The target was a GIY-YIG nuclease family protein from Flavobacteriaceae.

Target sequence: MSHCYILYSKLKDKFYIGFTQENLMDRIAKHNKGTYGRNTYTVLATDWELFFSLKCECTDQAIAVEKHIKRMKSKTYIRNLRKYPEMCGRILDLYRNKCDKST

Starting antibody Fv, with the heavy (HC) and light (LC) chains each numbered sequentially: VH: EVKLLESGGGLVKPGGSLKLSCTASGITFDGFDVSWVRQIPEKRLEWVASIESDGDTNYPDSVAGRFTISRDNVRNILYLQMSSLRSEDTALYYCARDYILLYWGQGTLVTVSS VL: DIVMTQAAFSNPVTLGTSASISCRSTKSLDNRPGYDYFYWYLQKPGQSPQLLIYQLSDRASGVPNRFSSSGSGTDFTLRISRVEAEDVGVYYCAQGVRGRFTFGGGTKLEIK

All structures were predicted, and whether a mutation strengthened, weakened or preserved binding was decided by computation rather than measurement.

The first mutant combined LC V97Y and LC R98Q, and its computed binding was about equal to that of the starting design, which remained the baseline. In CDR-L3, the tyrosine lay against target P85, which the valine had only grazed. The glutamine gave up the arginine's salt bridge to target E86 and most of its contact with P85. Gain and loss may have cancelled.

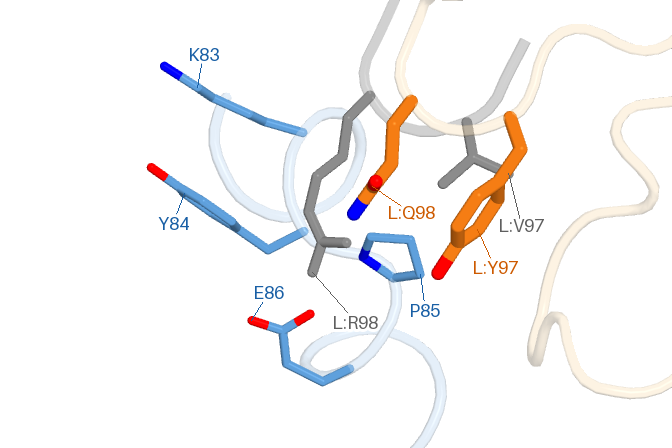
LC V97Y and R98Q near target P85 and E86, with old side chains in gray, new ones in orange and target residues in blue. These views use one predicted model apiece and draw its polar contacts as dashes; only those that persist from model to model count as bonds in the text.

In simulations of the complex, the HC L102D and LC D58H mutant was predicted to bind far less favorably than the baseline. LC D58, in CDR-L2, had formed a hydrogen bond with target H3 and a salt bridge with target K55, whereas HC L102 had no stable contact. The mutant could not be placed reliably on the target. Removing the negative charge beside K55 was a plausible cause, although a new charge in CDR-H3 might also have disturbed that loop.

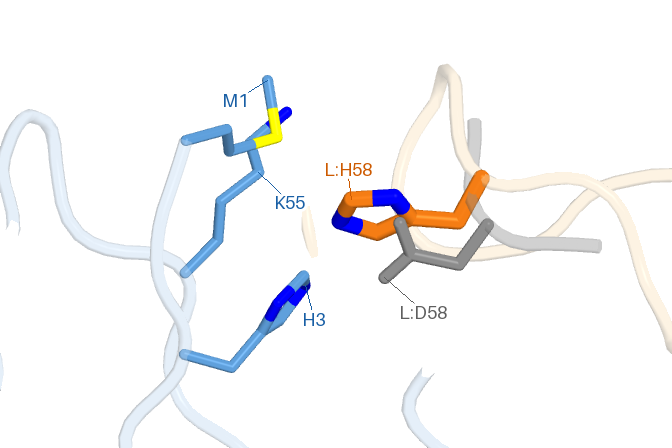
LC D58H with target M1, H3 and K55.

By the model's reckoning, LC Y37F with LC Y54L made a far stronger binder, which became the baseline. In CDR-L1, the phenylalanine kept the tyrosine's contacts with target F52 and P85 but lost its hydrogen bond to the backbone of target R82. The framework leucine, like its predecessor, rested against target M25. Elsewhere, HC F32 reached target K10, and LC R32 exchanged its salt bridge with target D93 for a hydrogen bond to the target K55 backbone. Both new side chains suited their nonpolar partners, but the contacts did not explain so large a gain.

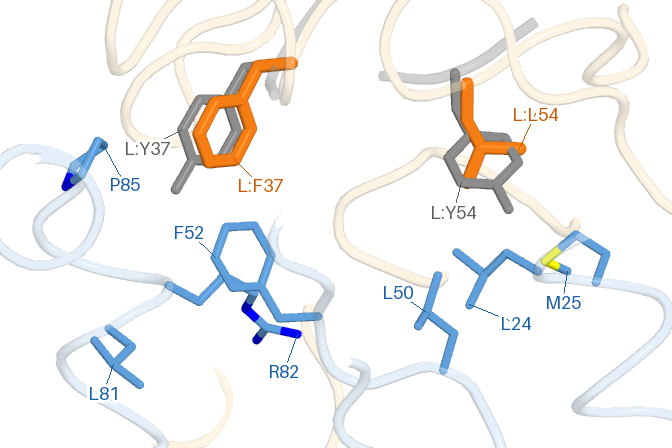
LC Y37F and Y54L with target M25, F52, R82 and P85.

For HC F32S with HC Y99G, the calculation gave far weaker binding. F32, in CDR-H1, had lain against target Y8, K10 and E49, while Y99, in CDR-H3, had covered target L50, F51, F52 and R82. With both rings gone, no dependable complex emerged, probably because serine and glycine could not bury this largely hydrophobic surface.

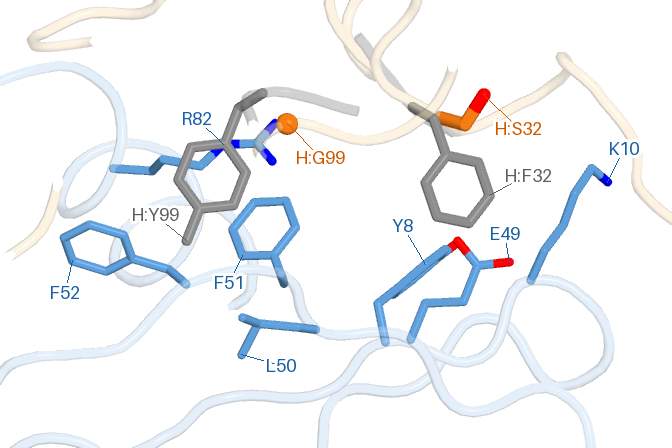
HC F32S and Y99G with target Y8, E49, F51, F52 and R82.

When simulated with the target, the HC Y99F and LC S57E mutant was computed to bind about as favorably as the baseline and was not retained. The phenylalanine preserved contact with target F51, F52 and R82, suggesting that the ring mattered more than the hydroxyl. In CDR-L2, the glutamate turned the serine's hydrogen bond with target K55 into a salt bridge. The loss of another salt bridge, between HC E52 and target K83, may have offset this.

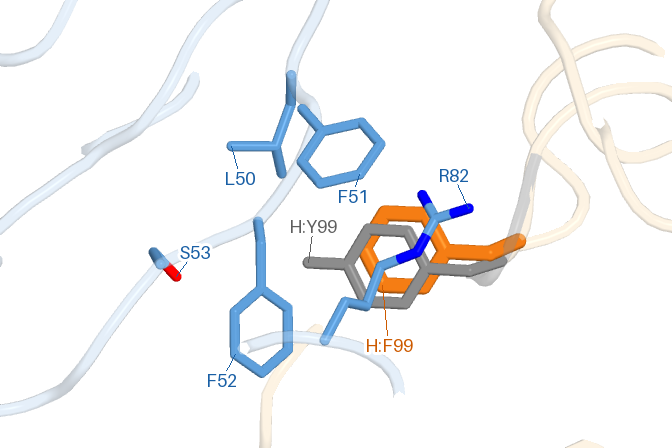
HC Y99F with target F51, F52 and R82.

The model rated the HC D30E and LC S61M mutant a weaker binder than the baseline. The glutamate kept the aspartate's salt bridge to target K10, and the methionine reached target M25 and A29, where the serine had only brushed M25. HC T28 lost its contact with K10, but otherwise the contacts offered little explanation.

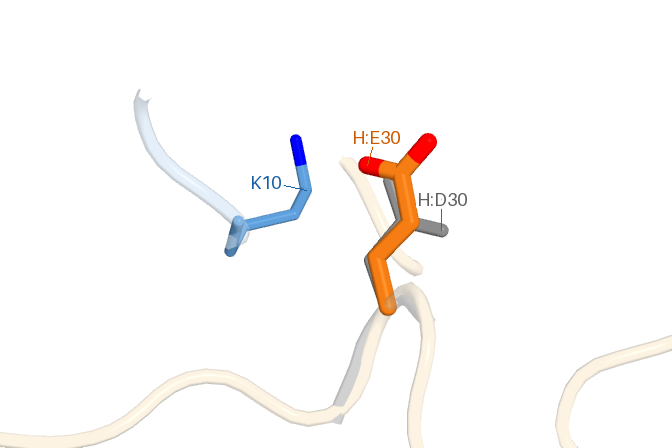
HC D30E with target K10.

Computed binding for HC Y103W with LC D58G was weaker than for the baseline. The tryptophan, like the tyrosine, only skirted target E49. The glycine lost the aspartate's bonds to target H3 and K55, and nearby LC Q55 gained a hydrogen bond to H3 but lost its backbone bond to K55. A looser hold of CDR-L2 on these strand residues seemed the likelier cause.

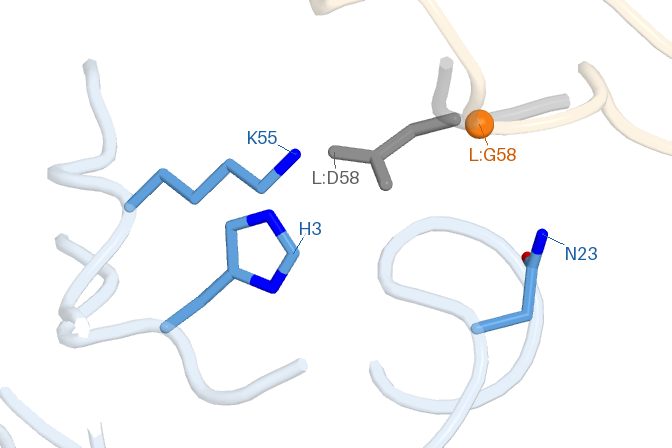
LC D58G with target H3, N23 and K55.

Simulations predicted that the HC R97S and HC Y99F mutant would bind far less favorably than the baseline. R97, in CDR-H3, had formed a salt bridge with target E49, and Y99 had covered the adjacent hydrophobic strand. The mutant found no reliable binding position. Because Y99F had been tolerated in another pairing, suspicion fell mainly on the loss of the arginine.

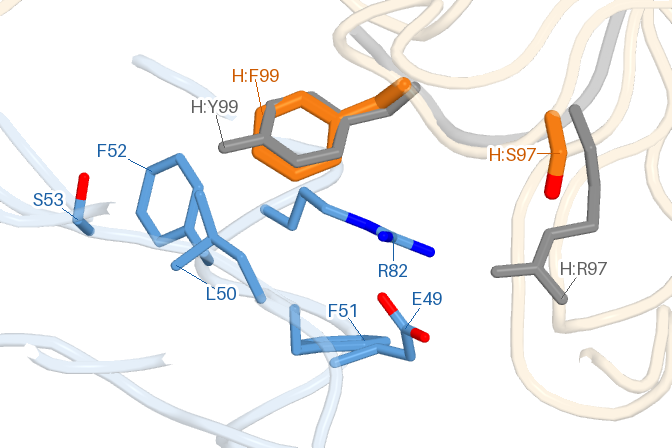
HC R97S and Y99F with target E49, F51, F52 and R82.

According to the model, HC G31E with LC F37Y gave a stronger binder, and this became the baseline. The CDR-H1 glycine had scarcely reached target Y8. The glutamate lay against that ring, formed a salt bridge with target R79 and hydrogen-bonded through its backbone to target R82, although it also approached the like-charged target D13. HC T28 gained contact with Y8 and hydrogen bonds to target E49, while HC F32 moved off Y8 and K10. The restored LC tyrosine touched target P85 but not F52. An acid facing the basic helix was the more evident explanation, though neither mutation was tested alone.

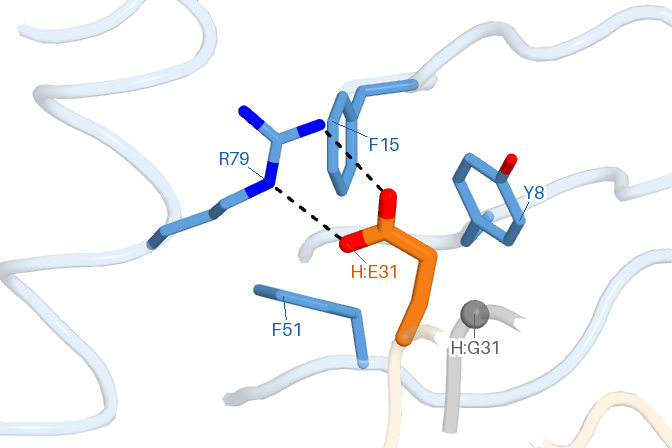
HC G31E with target Y8, F15, F51 and R79.

The computed result for HC I27H with HC F32Y was far weaker binding. The histidine formed a hydrogen bond with target E49, which the isoleucine had hardly touched. However, the tyrosine lay against E49 instead of target L50 and F51, where the phenylalanine had sat, and HC T28 lost its hold on target Y8 and E49. The new polar groups may have drawn CDR-H1 out of its favorable arrangement.

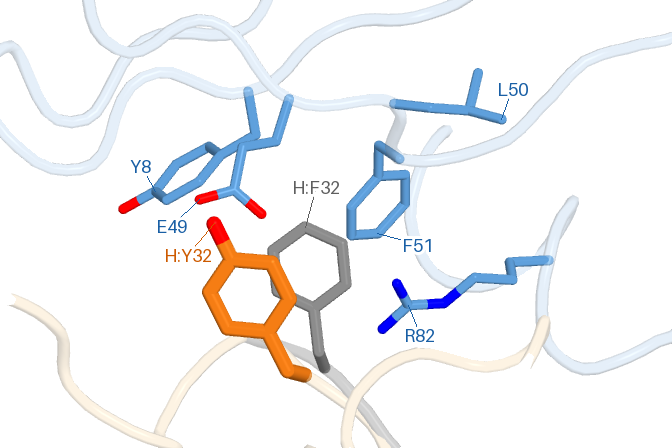
HC F32Y with target Y8, E49, L50 and F51.

Simulated against the target, the HC R97N and LC D58A mutant was expected to bind far less favorably than the baseline. The arginine had paired with target E49 and the aspartate with target K55 and H3. Neither neutral replacement could form a salt bridge, and the model could not settle on a complex. The separate costs of the two mutations remained unknown.

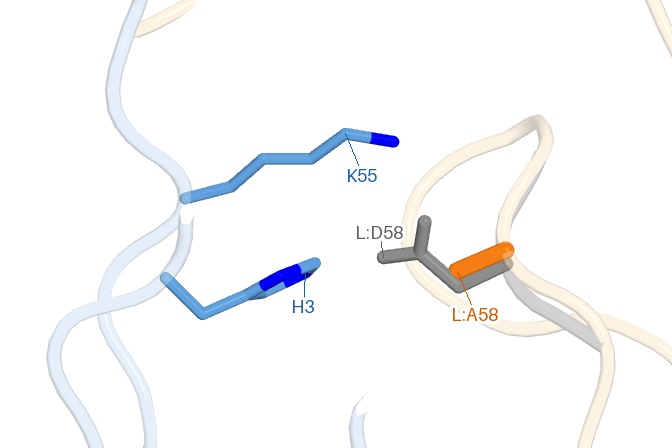
LC D58A, laid onto the earlier design's pose, with target H3 and K55.

In the model's estimate, the HC F32I and HC D56E mutant was a far weaker binder than the baseline. The CDR-H2 glutamate retained the aspartate's salt bridge to target K83. The isoleucine, however, left target L50 and F51 and only grazed E49, and HC T28 again lost its hydrogen bonds. Hydrophobicity alone was apparently insufficient at HC position 32, where a branched side chain may not have reproduced the fit of a flat ring.

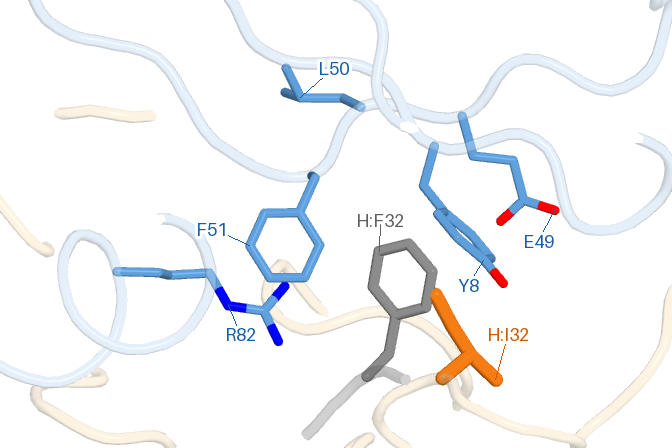
HC F32I with target Y8, E49, L50 and F51.

For LC P33V with LC D58S, computed binding was far weaker. In CDR-L1, the valine kept the proline's contact with target P85 and added C88. The serine made only marginal contact with target H3 and K55, probably being too short, and lacking the charge, to replace the aspartate. HC T28 also disengaged from target Y8 and E49, suggesting a shift across the interface.

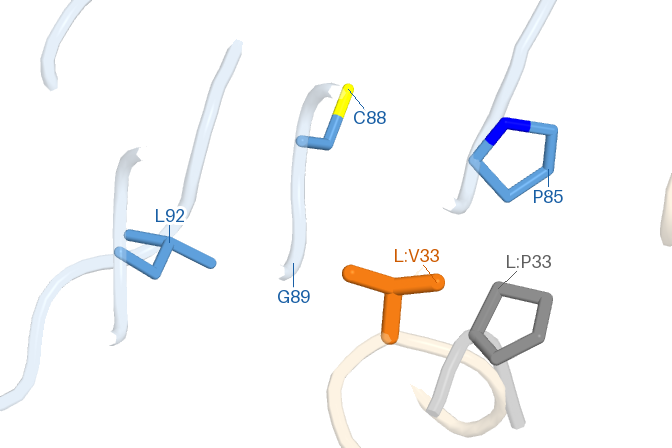
LC P33V with target P85, C88, G89 and L92.

In simulations, the LC P33V and LC D36Q mutant was predicted to bind more favorably, and it became the baseline. The valine again touched target P85 and C88. The CDR-L1 aspartate had scarcely met target K55, whereas the longer glutamine lay along it and formed a hydrogen bond to its backbone. HC Y99 gained a hydrogen bond to the target S53 backbone, and LC Y37 regained contact with target F52. Since the preceding mutant shared P33V, the difference between them lay in keeping LC D58 and introducing Q36, whose amide could donate a bond to the strand backbone as a carboxylate could not.

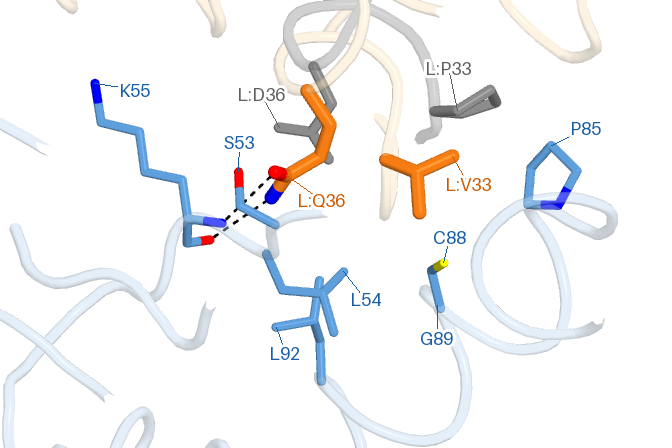
LC P33V and D36Q with target K55, P85 and C88.

The model judged the HC T28S and HC D56P mutant a far weaker binder than the baseline. The threonine had contacted target Y8 and K10 and hydrogen-bonded to E49, but the serine merely brushed K10 despite keeping a hydroxyl. The proline abolished the aspartate's salt bridge with target K83 and may have distorted CDR-H2, since HC S53 lost its hydrogen bond to target R82. Either mutation could have been costly.

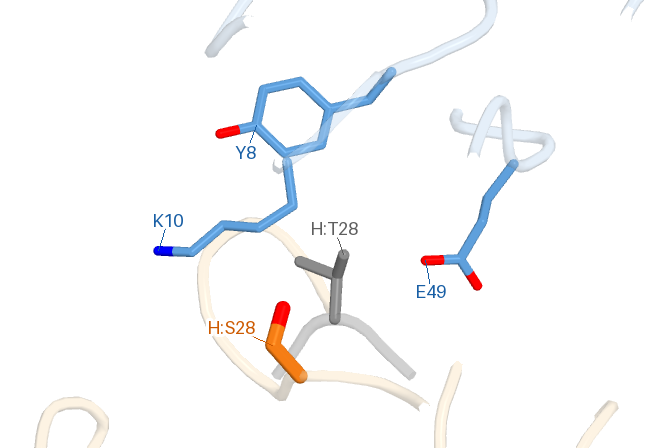
HC T28S with target Y8, K10 and E49.

Calculation gave weaker binding than the baseline for LC Y37F with LC S57G. The phenylalanine lost the tyrosine's contact with target F52 and only grazed P85, while the glycine lost the serine's hydrogen bond to target K55. Y37F had earlier been part of a large predicted gain, so either its effect depended on context or the partner mutations drove the outcomes.

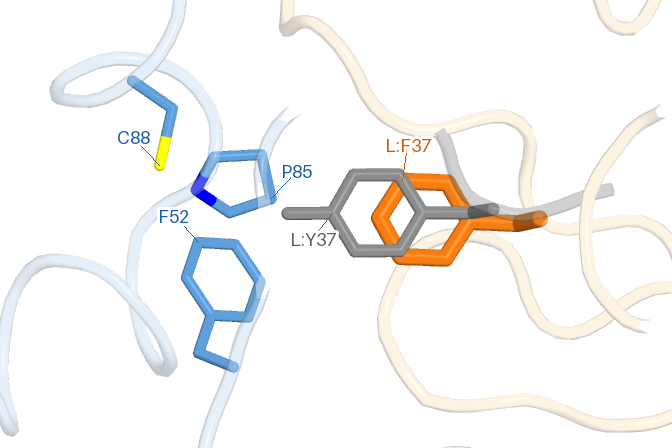
LC Y37F with target F52, P85 and C88.

In the simulated complex, the HC D30G and HC F32I mutant was computed to bind far less favorably than the baseline. The aspartate had formed a salt bridge with target K10, and the phenylalanine had lain against target Y8, L50 and F51. No trustworthy binding geometry was obtained, consistent with CDR-H1 losing both a charge pair and its aromatic anchor.

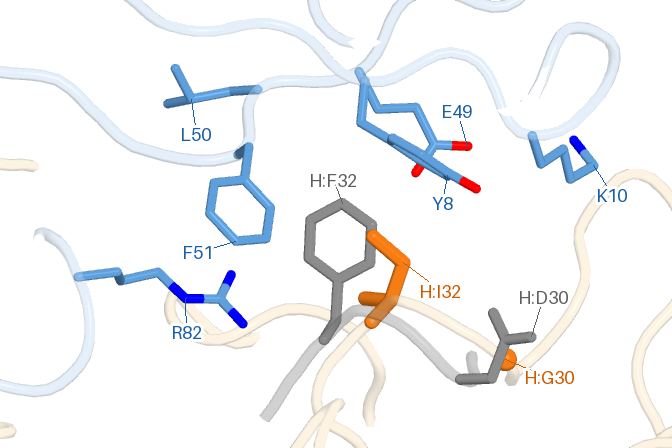
HC D30G and F32I with target Y8, K10, L50 and F51.

By the model's assessment, HC T28I with HC Y103K made a far weaker binder than the baseline. The isoleucine contacted target Y8, S9, K10 and E49 and kept the backbone hydrogen bond to E49, but could not make the threonine's side-chain bond. The lysine lost the tyrosine's slight contact with E49 and formed no salt bridge in its place. Together with the serine mutant, this suggested that HC position 28 needed both a hydroxyl and a methyl group, although each mutation had a potentially harmful partner.

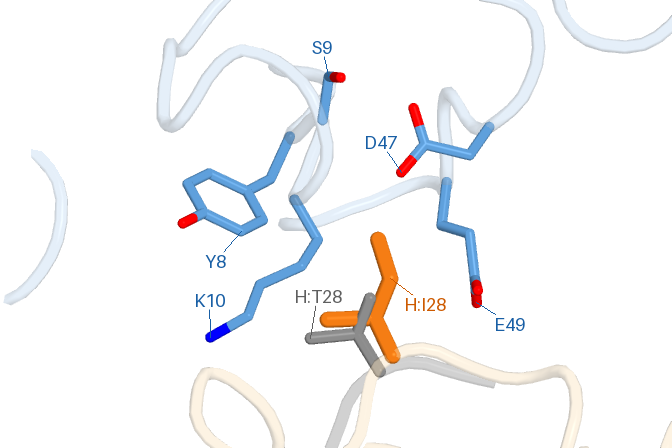
HC T28I with target Y8, S9, K10 and E49.

The best design overall carried HC G31E and LC P33V, D36Q and Y54L, with LC position 37 returned to tyrosine. It was predicted to bind far more strongly than the starting design, and its interface was modelled with confidence.

Final sequence: VH: EVKLLESGGGLVKPGGSLKLSCTASGITFDEFDVSWVRQIPEKRLEWVASIESDGDTNYPDSVAGRFTISRDNVRNILYLQMSSLRSEDTALYYCARDYILLYWGQGTLVTVSS VL: DIVMTQAAFSNPVTLGTSASISCRSTKSLDNRVGYQYFYWYLQKPGQSPQLLILQLSDRASGVPNRFSSSGSGTDFTLRISRVEAEDVGVYYCAQGVRGRFTFGGGTKLEIK

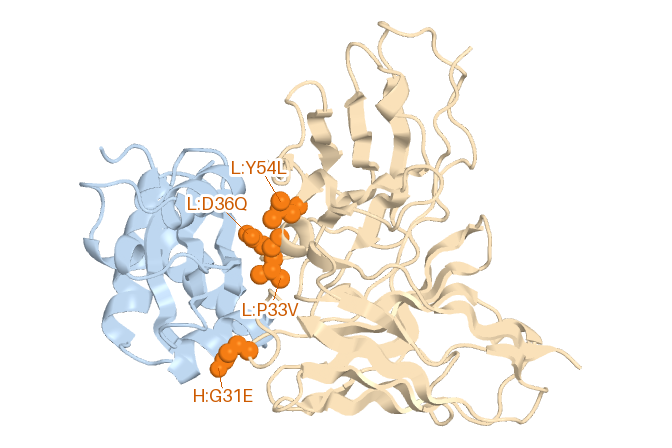
The final complex, with the target in pale blue, the binder in pale orange and side chains differing from the start as orange spheres.

The predictions favored aromatic cover for the target's hydrophobic strand, surrounded by complementary charges. Phenylalanine at HC 32 lay against target Y8, L50 and F51, and an aromatic ring at HC 99 against target F52 and R82. Acids at HC 30, 31 and 33 met target K10, R79 and R82, respectively, and those at HC 52, 54 and 56 met target K83. Target E49 was best served by arginine at HC 97 and threonine at HC 28.

On the light chain, the predictions favored aspartate at 58 for target H3 and K55, supported by hydrogen bonds from LC Q36, Q55 and S57. Nonpolar contact came from LC V33 and Y37 around target P85 and, before the later changes, from LC L54 at target M25. Although mutations were only tested in pairs, the results argued against replacing HC F32, HC T28, HC R97 or LC D58, or removing the ring at HC 99. Even conservative replacements, and those that added contacts, often came with weaker predicted binding when these anchors were disturbed.